# An antibody Fv against a Thermaceae HicB family antitoxin

The target is a type II toxin-antitoxin system HicB family antitoxin from Thermaceae: MKLKVLVEYHPELEGAHEPYVARLLDYPELQGYGHTPEEAVQDALSFLEEHLGRPLRVLRQEAELEVA

The starting Fv, with heavy (H:) and light (L:) chains numbered sequentially and target residues left unprefixed, is: VH: QVQLVQSGAEVKKPGASVKVSCKASGYNFLVFIIHWVRQAPGQGLEWMGYINPSDGYTKYNEKFKGKATMTSDTSASTAYMELSSLRSDDTAVYYCARDMRGKRTFLYWGQGTTVTVSS VL: DIVMTQSPSTLSASVGDRVTITCKASQSILSKLAWYQQKPGKAPKLLISDASTLQSGVPSRFSGSGSGTEFTLTISSLQPDDFATYFCQQAQFSYATFGQGTKLEIK

Modelled complex:
């Protein structure tokens, strides 16, 4: 299974100390939050495990970076 | 039926360590995060951190980094929290809790474990 | 980190009264707020999730409202069983934050 994950920096969340939001594009209701992009993805994957009713193992990660 | 059963009360001296257990039943232990929450005598609830049993990933409240260590034993469906270098202000009831399926709200709680630290 | 502030810290009321407890978040948590009831010597009990969703088995005299930064828990007609401490908790972020608690005492 291939999962597309969008991670965005939200400056308005700096006060909560978790400005990174990870969205699973195939499961748009499942969002993760984190202080770093990696933490946000980990948080979102935990909800995906609960949603699917089974543990997940990440075998491979690929990334596209958008730069200014 | 989801149930979290914690280990019994502990009395410790300053400088000692304690390891609290939280045995889960009635659900797939690997699928749900286990949180730890403390409550000092007469005080409110304070979130300490969580462990994801599926991969051992932990997140700690910064206040408890270096104090608390969270682990799990998947074959025993049990989460653990160890407190090191105990001080009198570590005296509290310690709860394990499980979220309500992706809601980050705690529907299921252990009965609590009282840790008393005194000279 | 986000701060959750409850008011009042202590509330004295009589059986049959309508009581309201408020919870304020230091920034928006959308509708991601939970309310808990705790009686002495017992674990907290979840009453309300998502600001207004009543948990199964919780009496209908309990209700919750609010969004963004300000939330209320209301007991429409106070019963003797409602003597307890009440906590709000933000549920938006990967960490949990509880309010300091409101002790509801029977006058």
């Amino acid at each position: 299974m291939k999962l597309k994950v969008l991670v965005e920096y939200h400056p308005e969340l700096e006060g909560a100390h978790e400005p990174y939001v990870a969205r699973l594009l195939d499961y748009p209701e499942l969002q993760g939050y984190g202080h770093t992009p990696e933490e946000a993805v980990q948080d979102a994957l935990s909800f995906l495990e609960e949603h699917l009713g089974r543990p997940l193992r990440v075998l491979r990660q690929e990334a596209e970076l958008e730069v200014a | 039926q989801v149930q979290l059963v914690q280990s019994g009360a502990e009395v410790k001296k300053p400088g000692a360590s304690v390891k609290v257990s939280c045995k889960a039943s009635g659900y797939n232990f690997l699928v749900f995060i286990i949180h730890w929450v403390r409550q000092a005598p007469g005080q409110g609830l304070e979130w300490m951190g969580y462990i994801n049993p599926s991969d051992g990933y932990t997140k700690y409240n910064e206040k408890f980094k270096g104090k608390a260590t969270m682990t799990s034993d998947t074959s025993a469906s049990t989460a653990y929290m160890e407190l090191s270098s105990l001080r009198s202000d570590d005296t509290a009831v310690y709860y394990c809790a499980r979220d309500m399926r992706g809601k980050r709200t705690f529907l299921y709680w252990g009965q609590g474990t009282t840790v008393t630290v005194s000279s | 980190d986000i701060v959750m502030t409850q008011s009042p810290s202590t509330l004295s009321a009589s059986v049959g009264d309508r009581v309201t407890i408020t919870c304020k978040a230091s920034q928006s948590i959308l509708s991601k707020l939970a309310w808990y009831q705790q009686k002495p010597g017992k674990a907290p009990k979840l009453l309300i999730s998502d600001a207004s969703t009543l948990q199964s088995g919780v009496p209908s005299r309990f209700s919750g409202s609010g969004s963004g930064t300000e939330f209320t828990l209301t007991i429409s007609s106070l019963q003797p069983d409602d003597f307890a401490t009440y906590f709000c908790q933000q549920a938006q972020f990967s960490y949990a934050t509880f309010g300091q608690g409101t002790k509801l005492e029977i006058k």

All structures and outcomes here are computational predictions judged at the binding interface, not measurements.

## CDR-H2 and CDR-L3

The first mutant combines H:D55N with H:Y57D, and predicted binding is stronger. H:D55 hydrogen-bonds to Q42 and H:Y57 rests against it, whereas H:N55 only grazes Q42 and H:D57 has no steady partner. Elsewhere, L:D1 gains a backbone hydrogen bond with G15, while the H:I33 contact with S46 and the hydrogen bonds from H:N52 to E49 and H:R104 to Q31 disappear. These changes do not clearly explain the gain, and neither mutation can be credited alone. Both are carried forward.

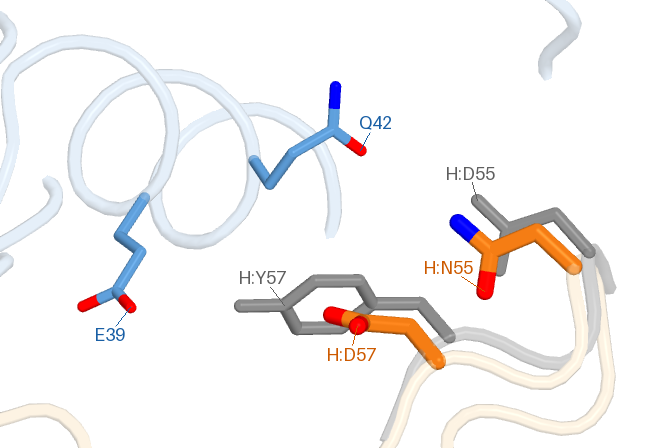
H:D55N and H:Y57D near E39 and Q42, with old side chains gray, new ones orange and target residues blue. These views use one predicted model apiece and draw its polar contacts as dashes; the text goes by what most predictions agree on, which may be fewer bonds.

With L:S94G and L:Y95L, predicted binding is much weaker than for the best design so far. L:S94 hydrogen-bonds to E18 through both backbone and side chain, and L:Y95 lies against A16 and E18 while bonding to the A16 backbone. The mutant cannot be placed reliably on the target, perhaps because both hydroxyl groups are gone.

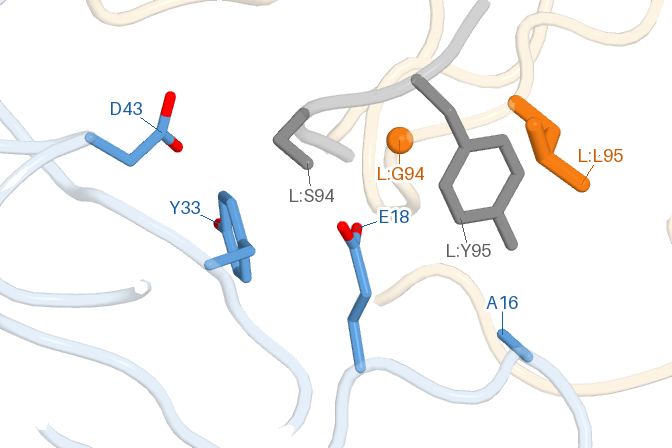
L:S94G and L:Y95L with target A16, E18, Y33 and D43.

## CDR-H3 at the end of the target helix

H:R101L is expected to give a stronger binder, and it is kept. The arginine lies along E50 and H51 and hydrogen-bonds to their backbones; leucine retains only the packing against E50. Those bonds may be worth less than the cost of confining a long, charged side chain here.

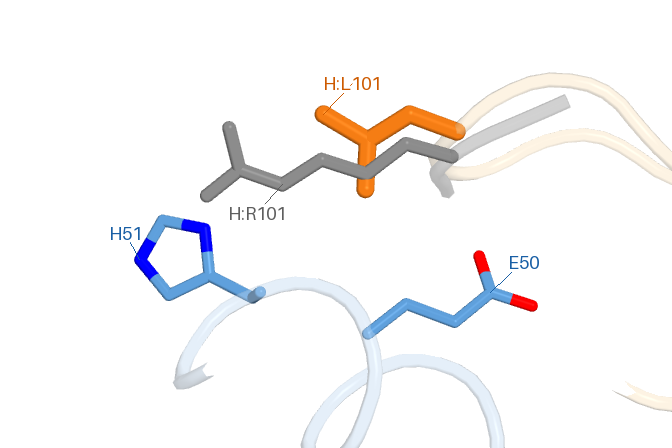
H:R101L beside target E50 and H51.

## CDR-H2 and the light-chain loops

H:N55Q makes predicted binding much weaker. The asparagine only skims Q42, yet one more methylene group leaves the complex without a dependable arrangement. The contacts do not explain this, though the loop may need a short side chain such as aspartate or asparagine.

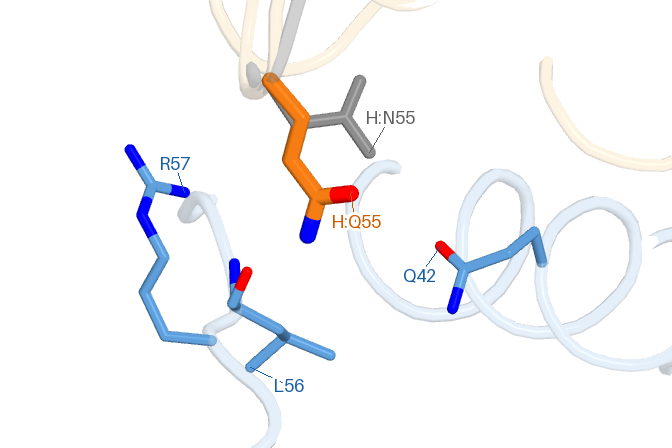
H:N55Q laid onto the earlier pose, with target Q42, L56 and R57.

The mutant carrying H:S54E and L:F93L is expected to be a much weaker binder. In the best design so far, H:S54 hydrogen-bonds to E49 and L:F93 nestles among L13, A16, E18 and Y33. Glutamate could repel E49, and leucine could fill the ring's space poorly, but the mutant's placement is uncertain and the two effects cannot be separated.

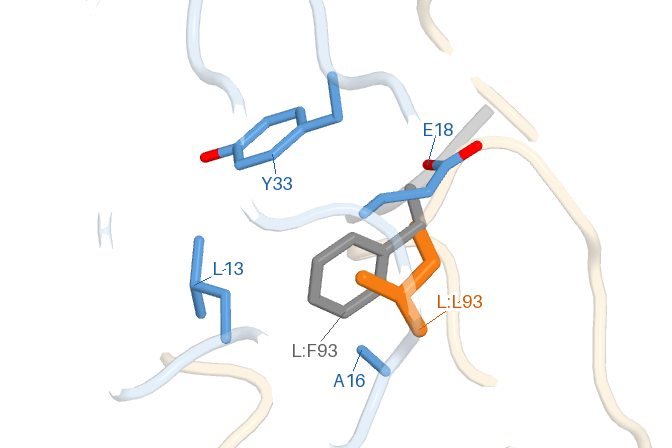
L:F93L laid onto the earlier pose, with target L13, A16, E18 and Y33.

Predicted binding is much weaker with L:L30G. Neither leucine nor glycine holds a steady target contact from this CDR-L1 position. Even so, the binder shifts: H:V31 leaves E49 and P55, and H:R104 loses its salt bridge to E50. The leucine may support the binding loops indirectly, which a flexible glycine would do poorly.

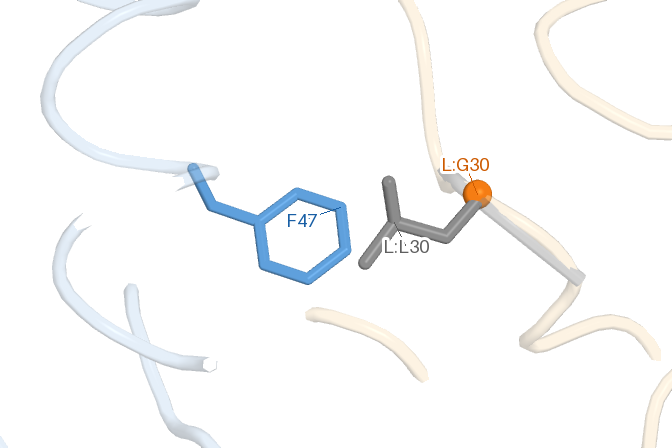
L:L30G with target F47, the old binder laid onto the new pose.

## Around E49, E50 and Y33

Together, H:N52K and H:M100E yield weaker predicted binding. H:N52 hardly reaches S46 and E49, while lysine hydrogen-bonds to the first and forms a salt bridge with the second. However, H:E100 puts a negative charge near E50, which methionine merely brushes. H:V31 and H:S54 also lose hold of E49, and H:K59 of E39. Repulsion may outweigh a useful lysine, but neither mutation is tested alone.

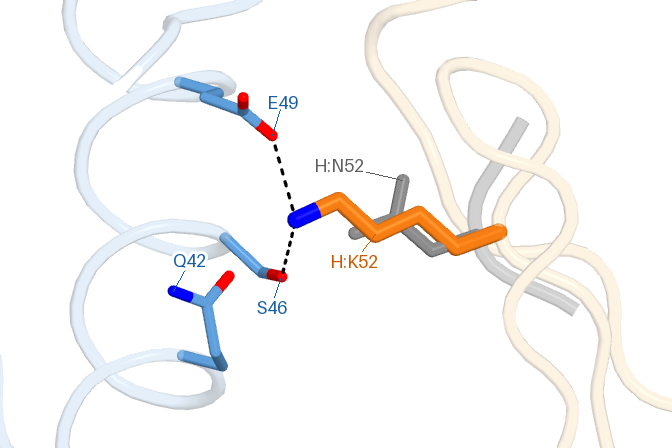
H:N52K with target Q42, S46 and E49.

Pairing H:D99I with L:F93E is expected to make a much weaker binder. Isoleucine removes a negative charge close to E50, but glutamate replaces the ring lying among L13, A16, E18 and Y33, and no reliable complex emerges. Both mutants lacking L:F93 fare badly, which suggests that the ring matters, although each has a second mutation.

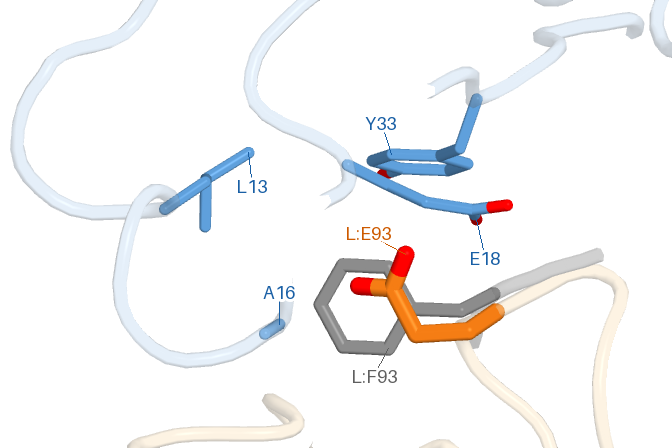
L:F93E laid onto the earlier pose, with target L13, A16, E18 and Y33.

L:Q92L leaves predicted binding about the same. Glutamine both touches Y33 and hydrogen-bonds to it; leucine keeps only the packing, and H:V31 slips away from E49 and P55. The hydrogen bond appears dispensable, but the best design so far retains glutamine.

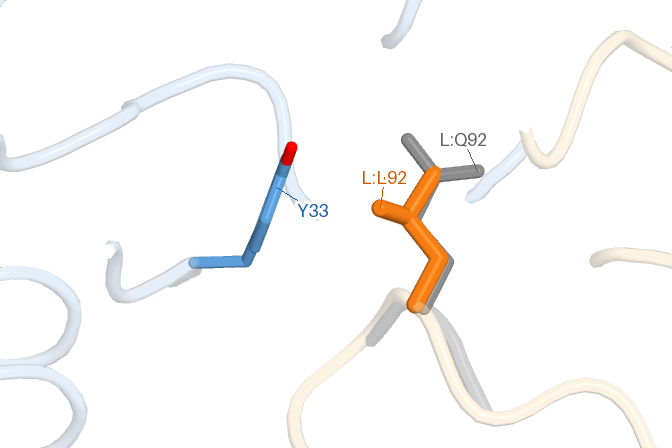
L:Q92L beside target Y33.

## Partners of E18 and E49

For L:S94G with L:Y95M, predicted binding is much weaker. This pair removes the hydroxyls that bond to E18 and the A16 backbone, and the binder's position becomes uncertain. Methionine, like leucine earlier, cannot donate tyrosine's hydrogen bond. Both mutants share the glycine, however, so it could account for either result.

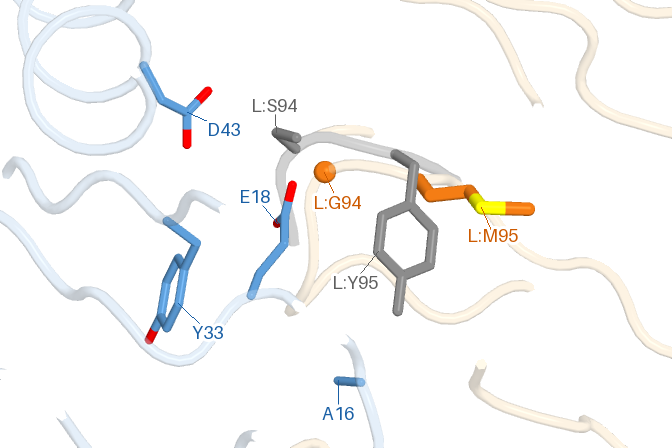
L:S94G and L:Y95M laid onto the earlier pose, with target A16, E18, Y33 and D43.

The H:S54Q mutant is expected to be a much weaker binder. Serine's hydrogen bond to E49 gives way to a glancing contact. H:L30 also parts from P55, H:V31 from E49, and H:K59 from E39. Taken with the earlier glutamate mutant, this suggests that the site suits a short hydrogen-bond donor, and that extra length is costly even without charge.

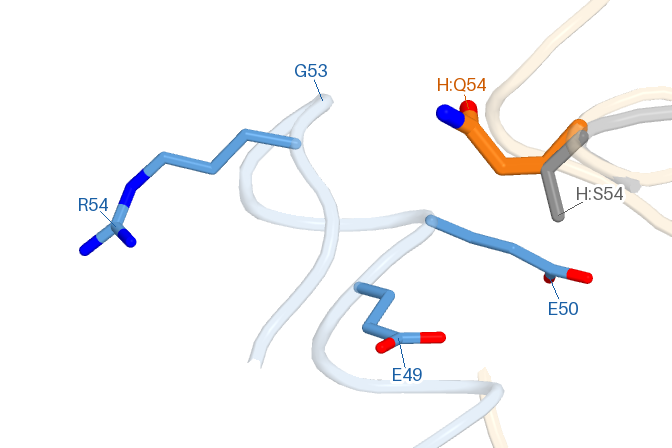
H:S54Q with target E49, E50, G53 and R54, the old binder laid onto the new pose.

After H:K59E, predicted binding is much weaker. Lysine forms salt bridges with E18 and E39, and the mutant finds no convincing fit. The likely reason is that reversing the charge turns attraction to these carboxylates into repulsion.

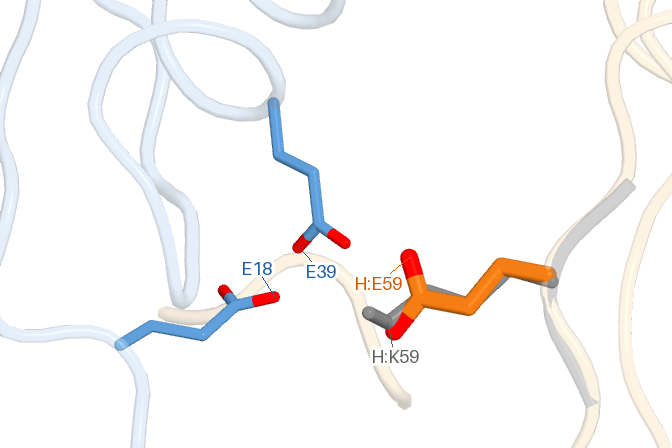
H:K59E laid onto the earlier pose, with target E18 and E39.

## The helix face from Q42 to E50

H:K103F is expected to produce a much weaker binder. This CDR-H3 lysine makes only faint contact with F47 and E50, yet with phenylalanine the binding mode is unresolved. Direct contacts explain little; the positive charge may help near this acidic surface, or the ring may disturb the loop.

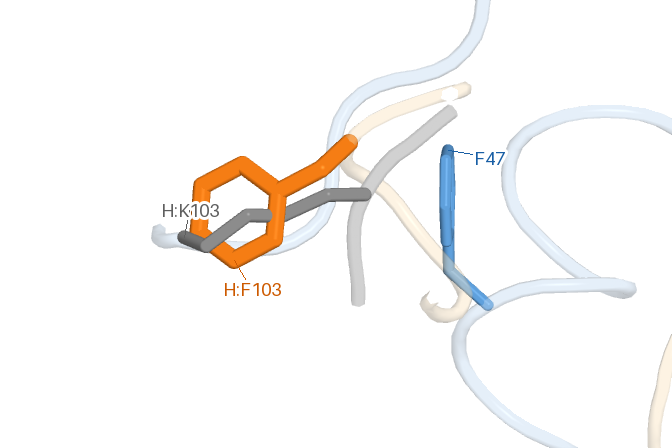
H:K103F laid onto the earlier pose, with target F47.

With H:N52Y, predicted binding becomes much weaker. Tyrosine presses against S46 and E49 and hydrogen-bonds to E49, engaging them more closely than asparagine does, and H:V31 gains contact with E50. But the salt bridges from H:K59 to E39 and H:R104 to E50 are lost. Accommodating a rigid ring may cost more across the interface than it earns locally.

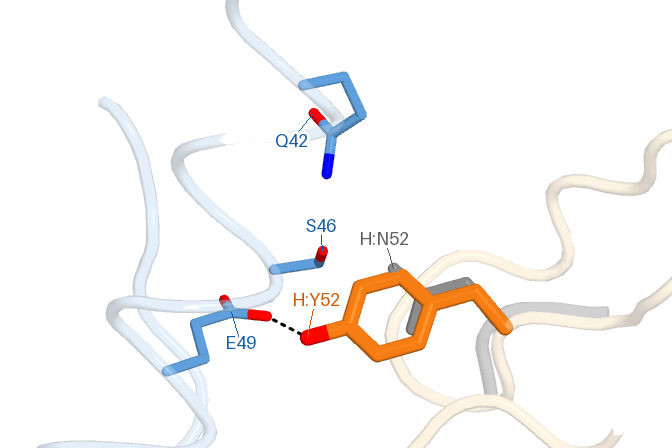
H:N52Y with target Q42, S46 and E49.

With H:N52R, predicted binding becomes stronger, and this mutant is now the best design so far. In place of asparagine's marginal contacts, arginine hydrogen-bonds to the backbone and side chain of Q42, lies across S46 and forms a salt bridge with E49. Its flexible stem and broad guanidinium group seem suited to spanning successive helical turns; neither lysine nor tyrosine makes the bonds to Q42.

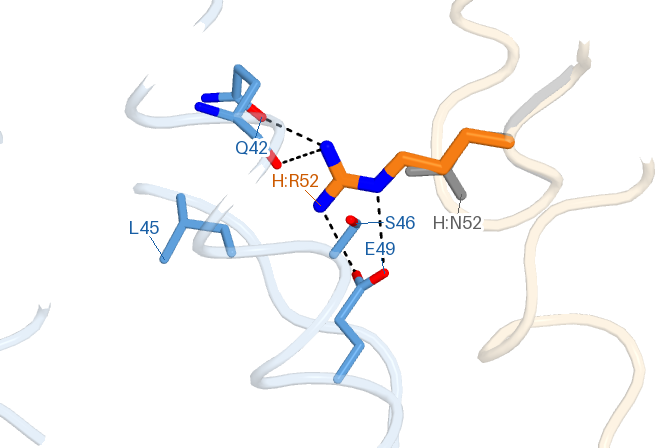
H:N52R with target Q42, L45, S46 and E49.

## The helix end and the loop through P55

Predicted binding is essentially unchanged by H:L30G, which is not kept. The CDR-H1 leucine leans on P55, which glycine scarcely reaches. H:N28 gains a hydrogen bond to the G53 backbone as H:V31 loses contact with G53, so the changes may roughly cancel.

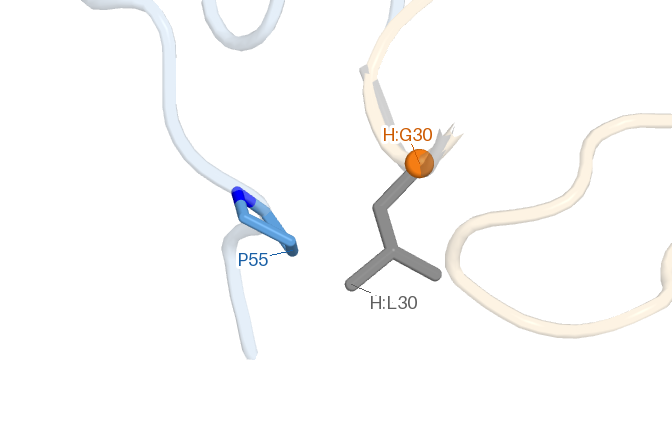
H:L30G beside target P55.

The H:L101E mutant is expected to bind about as well as the best design so far, and leucine stays. Both side chains sit against E50, and L:Q27 gains packing with A16. Since even glutamate is tolerated, the earlier gain here probably owes more to removing arginine than to adding a hydrophobic group.

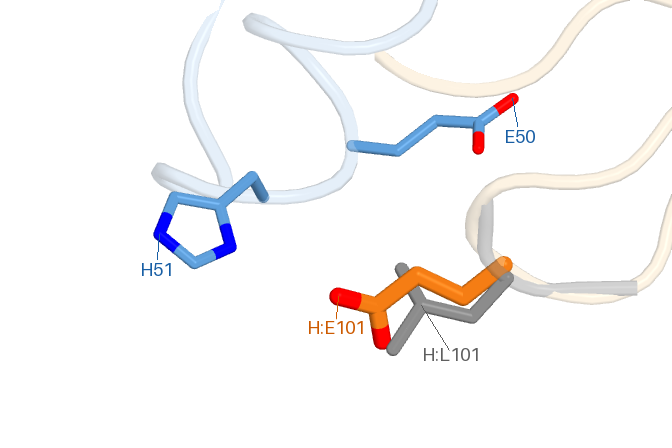
H:L101E beside target E50 and H51.

## The whole interface

The best design overall carries H:N52R, H:D55N, H:Y57D and H:R101L. Its interface is predicted with confidence, and it is expected to be a much stronger binder than the starting Fv.

Its sequence is: VH: QVQLVQSGAEVKKPGASVKVSCKASGYNFLVFIIHWVRQAPGQGLEWMGYIRPSNGDTKYNEKFKGKATMTSDTSASTAYMELSSLRSDDTAVYYCARDMLGKRTFLYWGQGTTVTVSS VL: DIVMTQSPSTLSASVGDRVTITCKASQSILSKLAWYQQKPGKAPKLLISDASTLQSGVPSRFSGSGSGTEFTLTISSLQPDDFATYFCQQAQFSYATFGQGTKLEIK

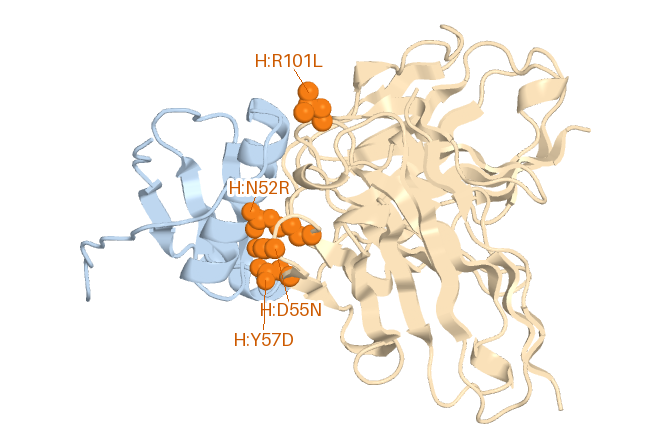
The final complex, with the target pale blue, the binder pale orange and side chains that differ from the start as orange spheres.

The predictions favor positive charges placed to meet particular target carboxylates: H:R52 at E49, H:K59 at E18, and H:R104 at D43 and E50, though H:R104 is never varied. They also favor short polar residues at H:S54 and H:N55. In CDR-L3, they support keeping aromatic L:F93 against L13, A16, E18 and Y33, and the hydroxyls of L:S94 and L:Y95 at E18 and the A16 backbone, although that evidence comes from paired mutations.

Predicted binding tolerates leucine in place of L:Q92, glycine in place of H:L30, and glutamate in place of H:L101. The predictions argue against reversing the charge of H:K59, lengthening H:S54 or H:N55, putting tyrosine at H:52, returning arginine to H:101 and, less certainly, placing an acid at H:100. They also favor retaining L:L30 and H:K103, whose tested replacements are costly even though these residues have little or no direct contact with the target.